Student: Which surface of the target, a beta-lactamase domain protein from Metallosphaera, does this 66-residue minibinder cover?

Tutor: Mainly two helical stretches and the loops and strand beside them, where hydrophobic side chains lie among charged ones.

Student: Here is the target: MSIARIAKGVYMVAGKTYGYLANSYLIESEDTFYLVDTGGNEQPTELLRNVLEIAKEKTKSMNVILTSCLRDAAAGAKFLVDMINARIIIHERDSTGLRMGSCAKEEYPATSPFMVIREKKTRLGNLEIIRSSSPTQGSIILRNNDSLFVGASRLTPFDPKIKYIFGLYEYKRY

And here is the starting binder: DEEKDKKIFDELVKVIGEWSHGDLERKKELKPEILSIVKKLSPDAQALFKPLMAFDKKFKKFMLSN

Folding the sequences together gives this model.
């Protein structure tokens, strides 16, 4: 099964077509990959294989940005730390859930984040990060060019330059 | 072919996971097993081992040492 490039520099690496409960996206930047969420799976082996297929000719670091501590976003984080030494990034307000492996009454393998975001709004490279605080206190939205990565948030874009909204369960092009 | 590589890759990931949590003696035992599994993959799938190692420098250094 070929890996779908769904926007410039954006690939879907987990979702229903891979037998996953939730979507995960890989953003390719100049010097790093950003993996958005982990596919709602504690052992996301197919997600990993998809990431390796995209990366095999490129030497870039791997940062995993969790849009929340929800199981559907975070469950595979420990696996990715173990397999590829992934740098897990999460908002401070959801970081306890990740460290405990318990968030919104669901459990998963715990891990420590590499970096916590404390601000309501900040940047990582070309990514804008905004705390939406929904559905969890530390839920965040990412913006990369004309794409928003919203996790489990339900948003309609106000900015006419936004062409894609990529969520945990669906994505939409405008 | 593709289905065979997928099954072998699942096996590889399991053994690397065990390596990741093992002490030094266990890691030494698992190294030849990991290399053997990689050899079972098609050439295109074997190429995935390079980026896998590149993401984890401790794993890479261990796997390339004598």
């Amino acid at each position: 099964m070929s890996i779908a490039r769904i926007a410039k520099g954006v690939y879907m690496v987990a979702g229903k077509t891979y037998g996953y409960l939730a979507n995960s996206y890989l953003i390719e930047s100049e010097d790093t990959f950003y993996l958005v969420d982990t596919g709602g799976n504690e052992q996301p082996t197919e997600l990993l294989r998809n990431v390796l297929e995209i990366a095999k000719e490129k030497t870039k670091s791997m940062n995993v940005i969790l849009t929340s501590c929800l199981r559907d976003a975070a469950a595979g984080a420990k696996f990715l730390v173990d397999m590829i030494n992934a740098r897990i990034i999460i908002h401070e307000r959801d970081s306890t859930g990740l460290r405990m492996g318990s968030c919104a009454k669901e459990e998963y393998p715990a891990t420590s984040p590499f970096m916590v975001i404390r601000e309501k709004k900040t940047r990582l490279g070309n990514l804008e990060i905004i705390r939406s605080s929904s559905p969890t206190q530390g839920s965040i939205i990412l913006r990369n060019n004309d794409s928003l990565f919203v996790g489990a948030s339900r948003l309609t874009p106000f900015d006419p330059k936004i062409k894609y909204i990529f969520g945990l369960y669906e994505y939409k092009r405008y | 072919d593709e289905e065979k590589d997928k099954k072998i890759f699942d096996e590889l990931v399991k053994v690397i996971g065990e390596w990741s949590h093992g002490d030094l003696e266990r890691k030494k035992e698992l190294k030849p097993e990991i290399l053997s599994i990689v050899k079972k993959l098609s050439p295109d799938a074997q190429a995935l081992f390079k980026p896998l190692m590149a993401f984890d420098k401790k794993f890479k250094k261990f796997m390339l040492s004598n």

How do they meet?

Tutor: The binder's first helix runs past target R49, F79, D82 and M83. Its third helix lies against target L52, E53 and K56, and the following loop reaches target I84 and N85. All structures and outcomes here are computed, so each verdict reflects a predicted interface and not a measured affinity.

Student: The first mutant is K6E, in the binder's first helix. How does it fare?

Tutor: It is predicted to be severely damaging. Binder K6 rests against target R49, whereas the glutamate mutant has no reliable placement on the target. An acid near an arginine sounds attractive, but the lysine's long chain may matter more, or nearby target E46 may repel the new charge. The starting sequence remains the working design.

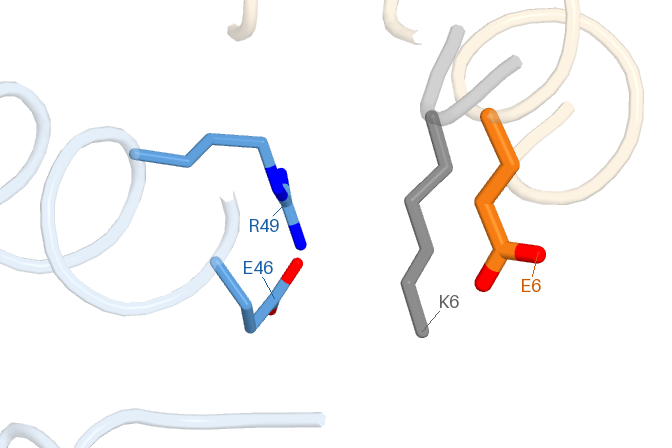
K6E overlaid on the earlier pose near target E46 and R49, with the old side chain gray, the new one orange and target residues blue. Dashes in these pictures mark polar contacts in a single prediction; only those that persist from model to model count as bonds in the text.

Student: What about S20R, farther along that helix?

Tutor: That mutation is predicted to be damaging. The serine sits against target D82. Arginine keeps this contact and hydrogen-bonds to the backbone of D82, but forms no salt bridge with it. Meanwhile binder V13 loses touch with target T45, so accommodating the long side chain may shift the helix. S20 stays.

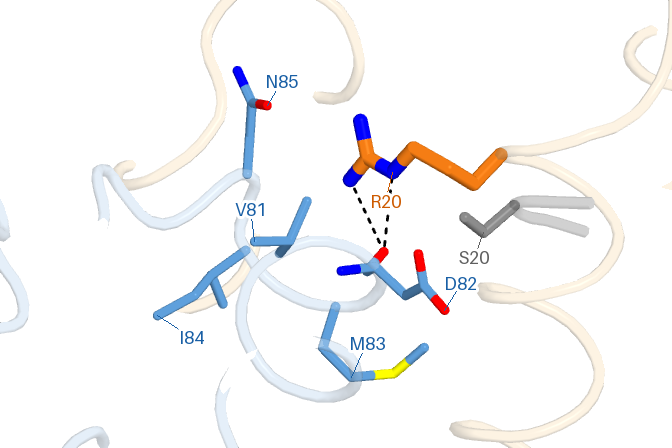
S20R beside target V81, D82, M83, I84 and N85.

Student: And F9L, also in the first helix?

Tutor: The prediction is heavy damage, so F9 is kept. Its ring lies across target T45, R49 and L52, and with leucine the complex cannot be modelled with confidence. Leucine is hydrophobic too, which suggests that the size or flat face of the ring matters here.

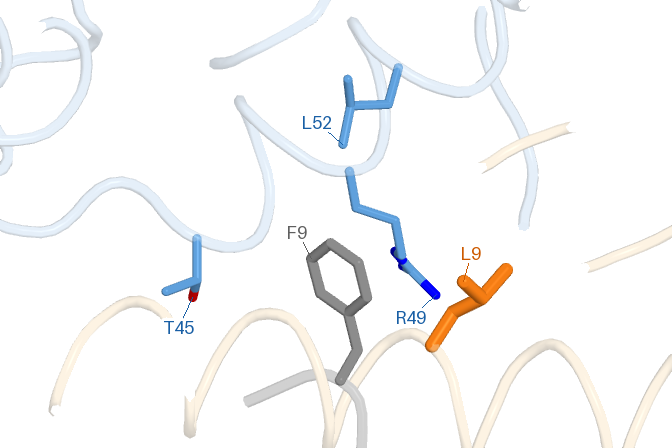
F9L with target T45, R49 and L52.

Student: Moving to the third helix, what does P51F do?

Tutor: It is predicted to be very damaging and is dropped. The compact proline nestles against target L52 and K56, while phenylalanine leaves the binder's position uncertain. There is probably too little room for an aromatic ring.

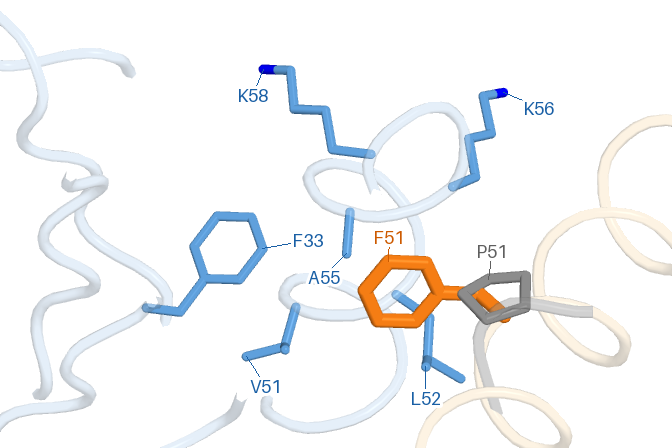
P51F overlaid on the earlier pose near target F33, V51, L52, A55, K56 and K58.

Student: What happens with L48G in the same helix?

Tutor: This mutant is also predicted to be badly damaging. Binder L48 leans on target L52 and E53, and no dependable arrangement emerges with glycine. Removing the side chain takes away that packing and may loosen the helix as well. The working design is unchanged.

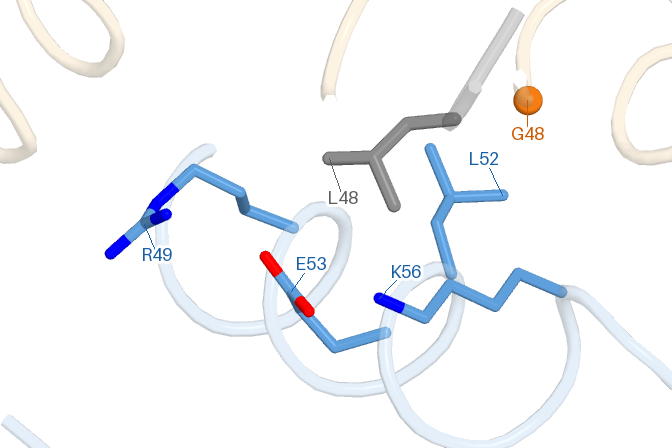
L48G overlaid on the earlier pose near target R49, L52, E53 and K56.

Student: Back at position 51, how does P51T do?

Tutor: It is predicted to be advantageous. Threonine retains the proline's contacts with target L52 and K56 and adds target A55. A small, branched side chain seems to fill this space more fully without crowding it. P51T joins the working design.

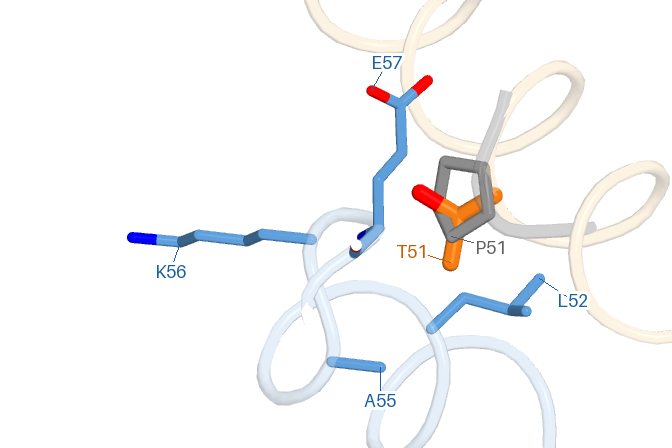
P51T with target L52, A55, K56 and E57.

Student: What of F59L, in the binder's fourth helix?

Tutor: That is predicted to be damaging, and F59 stays. Neither side chain touches the target consistently, so the contacts don't explain the result. The ring might support the binder's own fold.

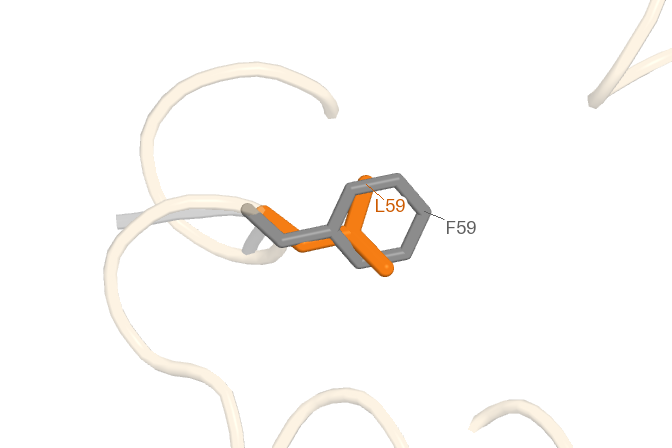
F59L, with no target residue close enough to be drawn.

Student: And if the working design takes T51W?

Tutor: Severe damage is predicted. Threonine fits against target L52, A55 and K56, but tryptophan yields no trustworthy complex. Together with the phenylalanine result, this points to a size limit at position 51. We keep the threonine.

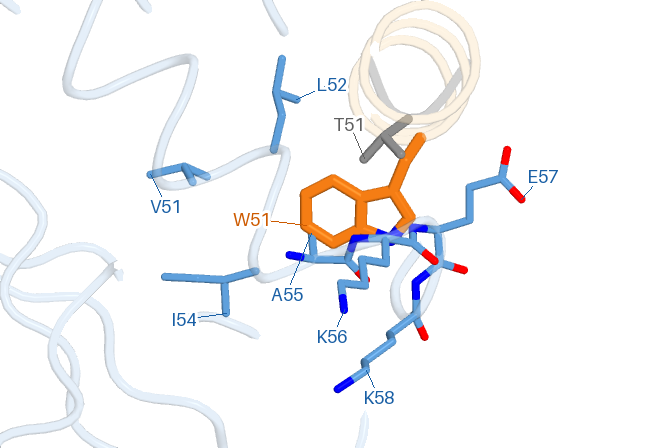
T51W overlaid on the earlier pose near target V51, L52, I54, A55, K56, E57 and K58.

Student: How about G17A, in the first helix?

Tutor: It is predicted to be tolerated, with essentially no change. Glycine only grazes target M83, and alanine does the same. The added methyl group apparently neither clashes nor makes useful contact, and the working design keeps G17.

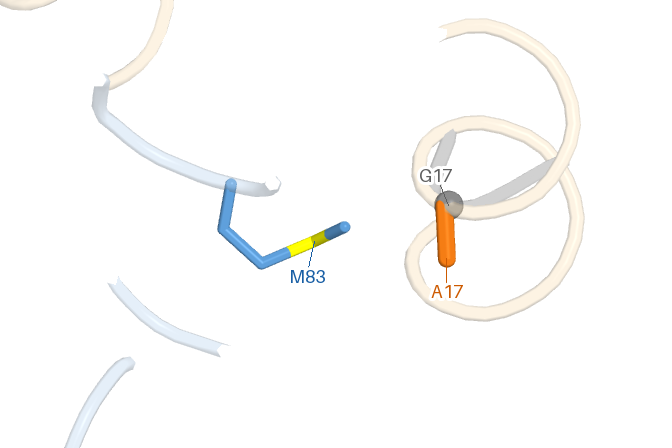
G17A next to target M83.

Student: What does H21N do, one turn farther on?

Tutor: The prediction for this one is advantageous. Histidine lies against target D82 and hydrogen-bonds to it. Asparagine gives up the packing but hydrogen-bonds to both target K78 and D82, while binder S20 gains a hydrogen bond to the backbone of D82. An amide can donate and accept at once, which plausibly suits a lysine and an aspartate side by side. The working design now carries P51T+H21N.

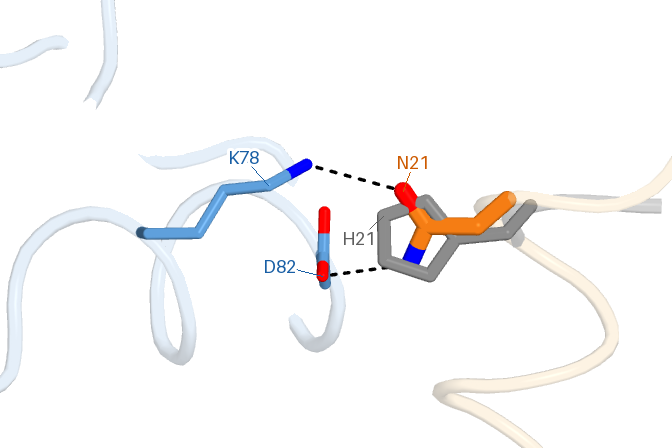
H21N with target K78 and D82.

Student: Returning to position 9, what about F9N?

Tutor: It is predicted to be strongly damaging. In the working design the ring covers target T45 and R49, and with asparagine the binder finds no convincing position. A small polar group is presumably a poor substitute for that broad surface. As with leucine, the result argues for keeping F9.

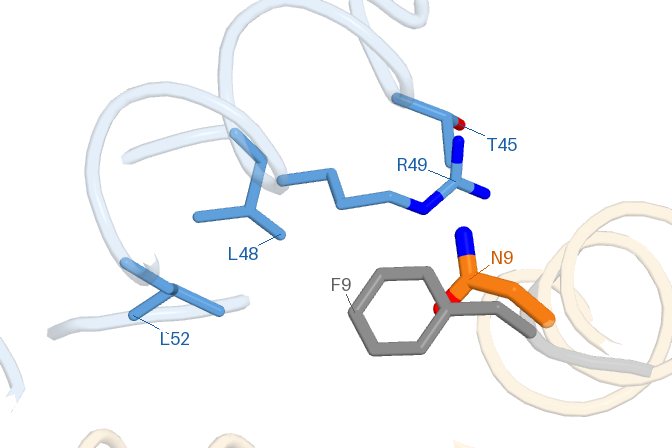
F9N overlaid on the earlier pose near target T45, L48, R49 and L52.

Student: And D10E, right next to it?

Tutor: That too is predicted to be highly damaging, so D10 remains. The aspartate forms a salt bridge with target R49 in the working design, while the glutamate mutant cannot be placed reliably. The charge is the same, so the extra methylene may put the carboxylate out of position, though the contacts cannot confirm it.

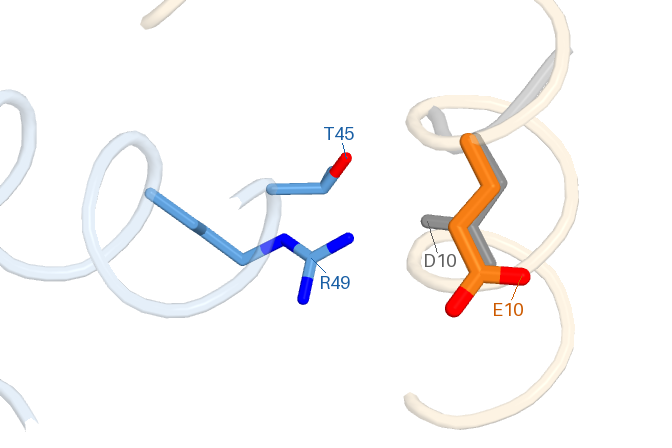
D10E overlaid on the earlier pose near target T45 and R49.

Student: In the third helix, how does L48R fare?

Tutor: It is predicted to do great damage and is set aside. Binder L48 now touches target R49, L52 and E53, and with arginine the modelled complex is uncertain. Arginine could in principle pair with E53, but it would also bring positive charge near R49 and replace a snug hydrophobic contact.

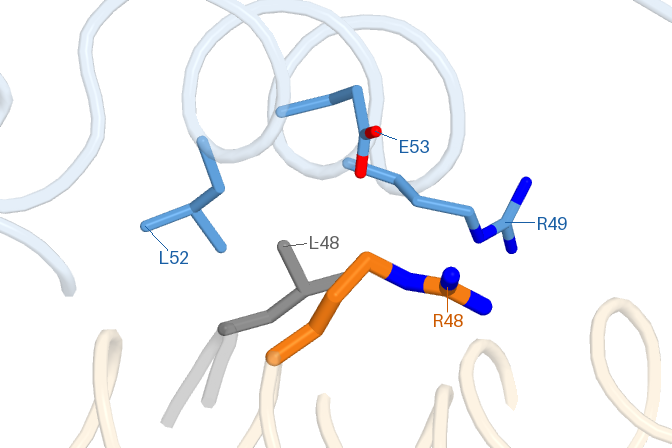
L48R with target R49, L52 and E53.

Student: What about L48Y instead?

Tutor: Again the mutation is predicted to be severely damaging. Leucine's fit against target R49, L52 and E53 gives way to a complex with no dependable geometry. Considering glycine, arginine and tyrosine together, the site seems to need a medium-sized aliphatic side chain. Binder L48 stays.

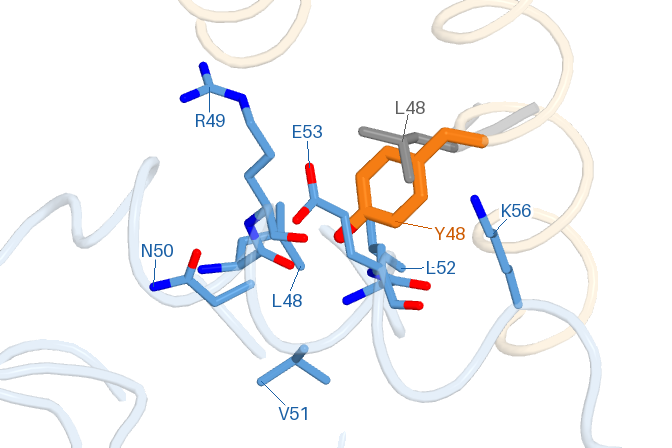
L48Y overlaid on the earlier pose near target L48, R49, N50, V51, L52, E53 and K56.

Student: What comes of D56N, in the loop after the third helix?

Tutor: This mutant is predicted to be advantageous. Aspartate rests against target I84 and N85. Asparagine lies against target M83 and I84 and hydrogen-bonds to the backbone of D82 and M83. Its amide can donate to backbone carbonyls, which a charged aspartate cannot, and that is a likely reason for the gain. Binder S20 also moves its hydrogen bond from the backbone of target D82 to the side chain. D56N is carried forward.

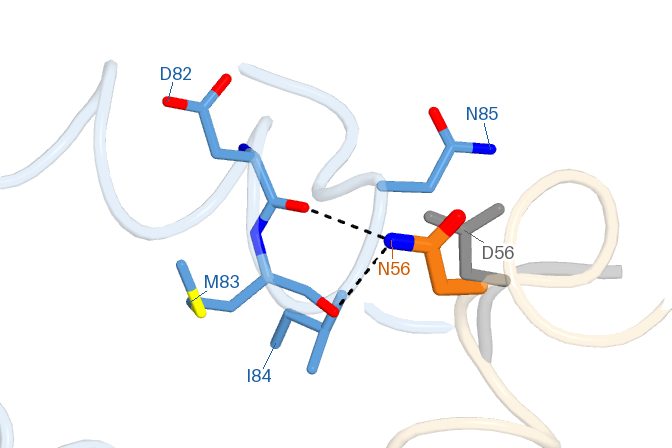
D56N with target D82, M83, I84 and N85.

Student: And the opposite kind of swap, N21D, in the first helix?

Tutor: It is predicted to be tolerated, leaving things about level. Asparagine hydrogen-bonds to target K78 and D82. Aspartate forms a salt bridge with K78 but sits close to the negative charge of D82, and the attraction and repulsion may cancel. The working design retains N21.

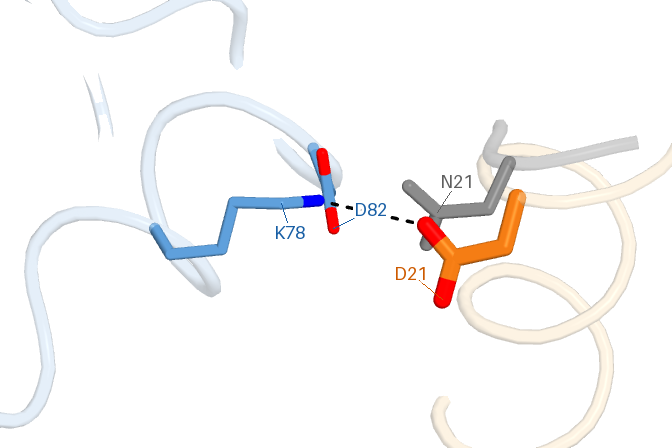
N21D with target K78 and D82.

Student: Which design is best overall, then?

Tutor: The one with P51T+H21N+D56N. Its interface is modelled with confidence and is predicted to be far better than the starting one.

Its sequence is: DEEKDKKIFDELVKVIGEWSNGDLERKKELKPEILSIVKKLSPDAQALFKTLMAFNKKFKKFMLSN

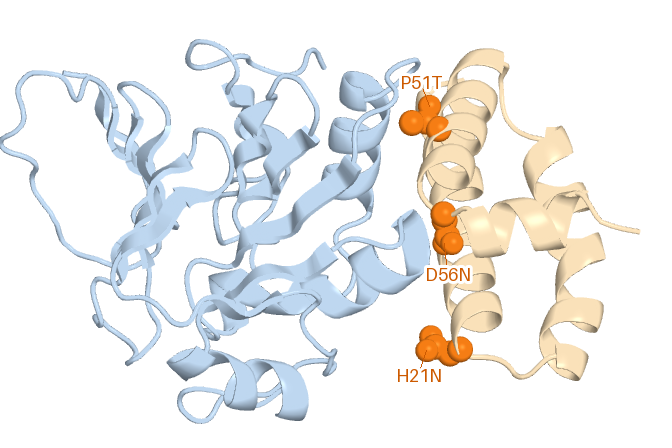
The whole final complex, with the target pale blue, the binder pale orange and side chains that differ from the start as orange spheres.

Student: So what does this target want from a binder?

Tutor: Around target R49, the predictions favor a lysine at binder position 6, a phenylalanine at 9 and an aspartate at 10. Along target L52, they favor leucine at binder position 48 and a compact threonine at 51. Binder V13, I16, L52 and F55 supply further hydrophobic packing on the surface formed by target L52, M62, F79, M83 and I84, although no mutant probes them.

At the polar edge around target K78, D82 and the neighboring backbone, the predictions favor small hydrogen-bonding groups: serine at binder position 20 and asparagine at 21 and 56. Aspartate does about as well at 21, and either glycine or alanine serves at 17.

They disfavor aromatic bulk at binder positions 48 and 51, arginine at 20 or 48, glycine at 48, and glutamate at 6 or 10. They also argue against shrinking the phenylalanine at 9, or the one at 59, even though it makes no steady contact with the target.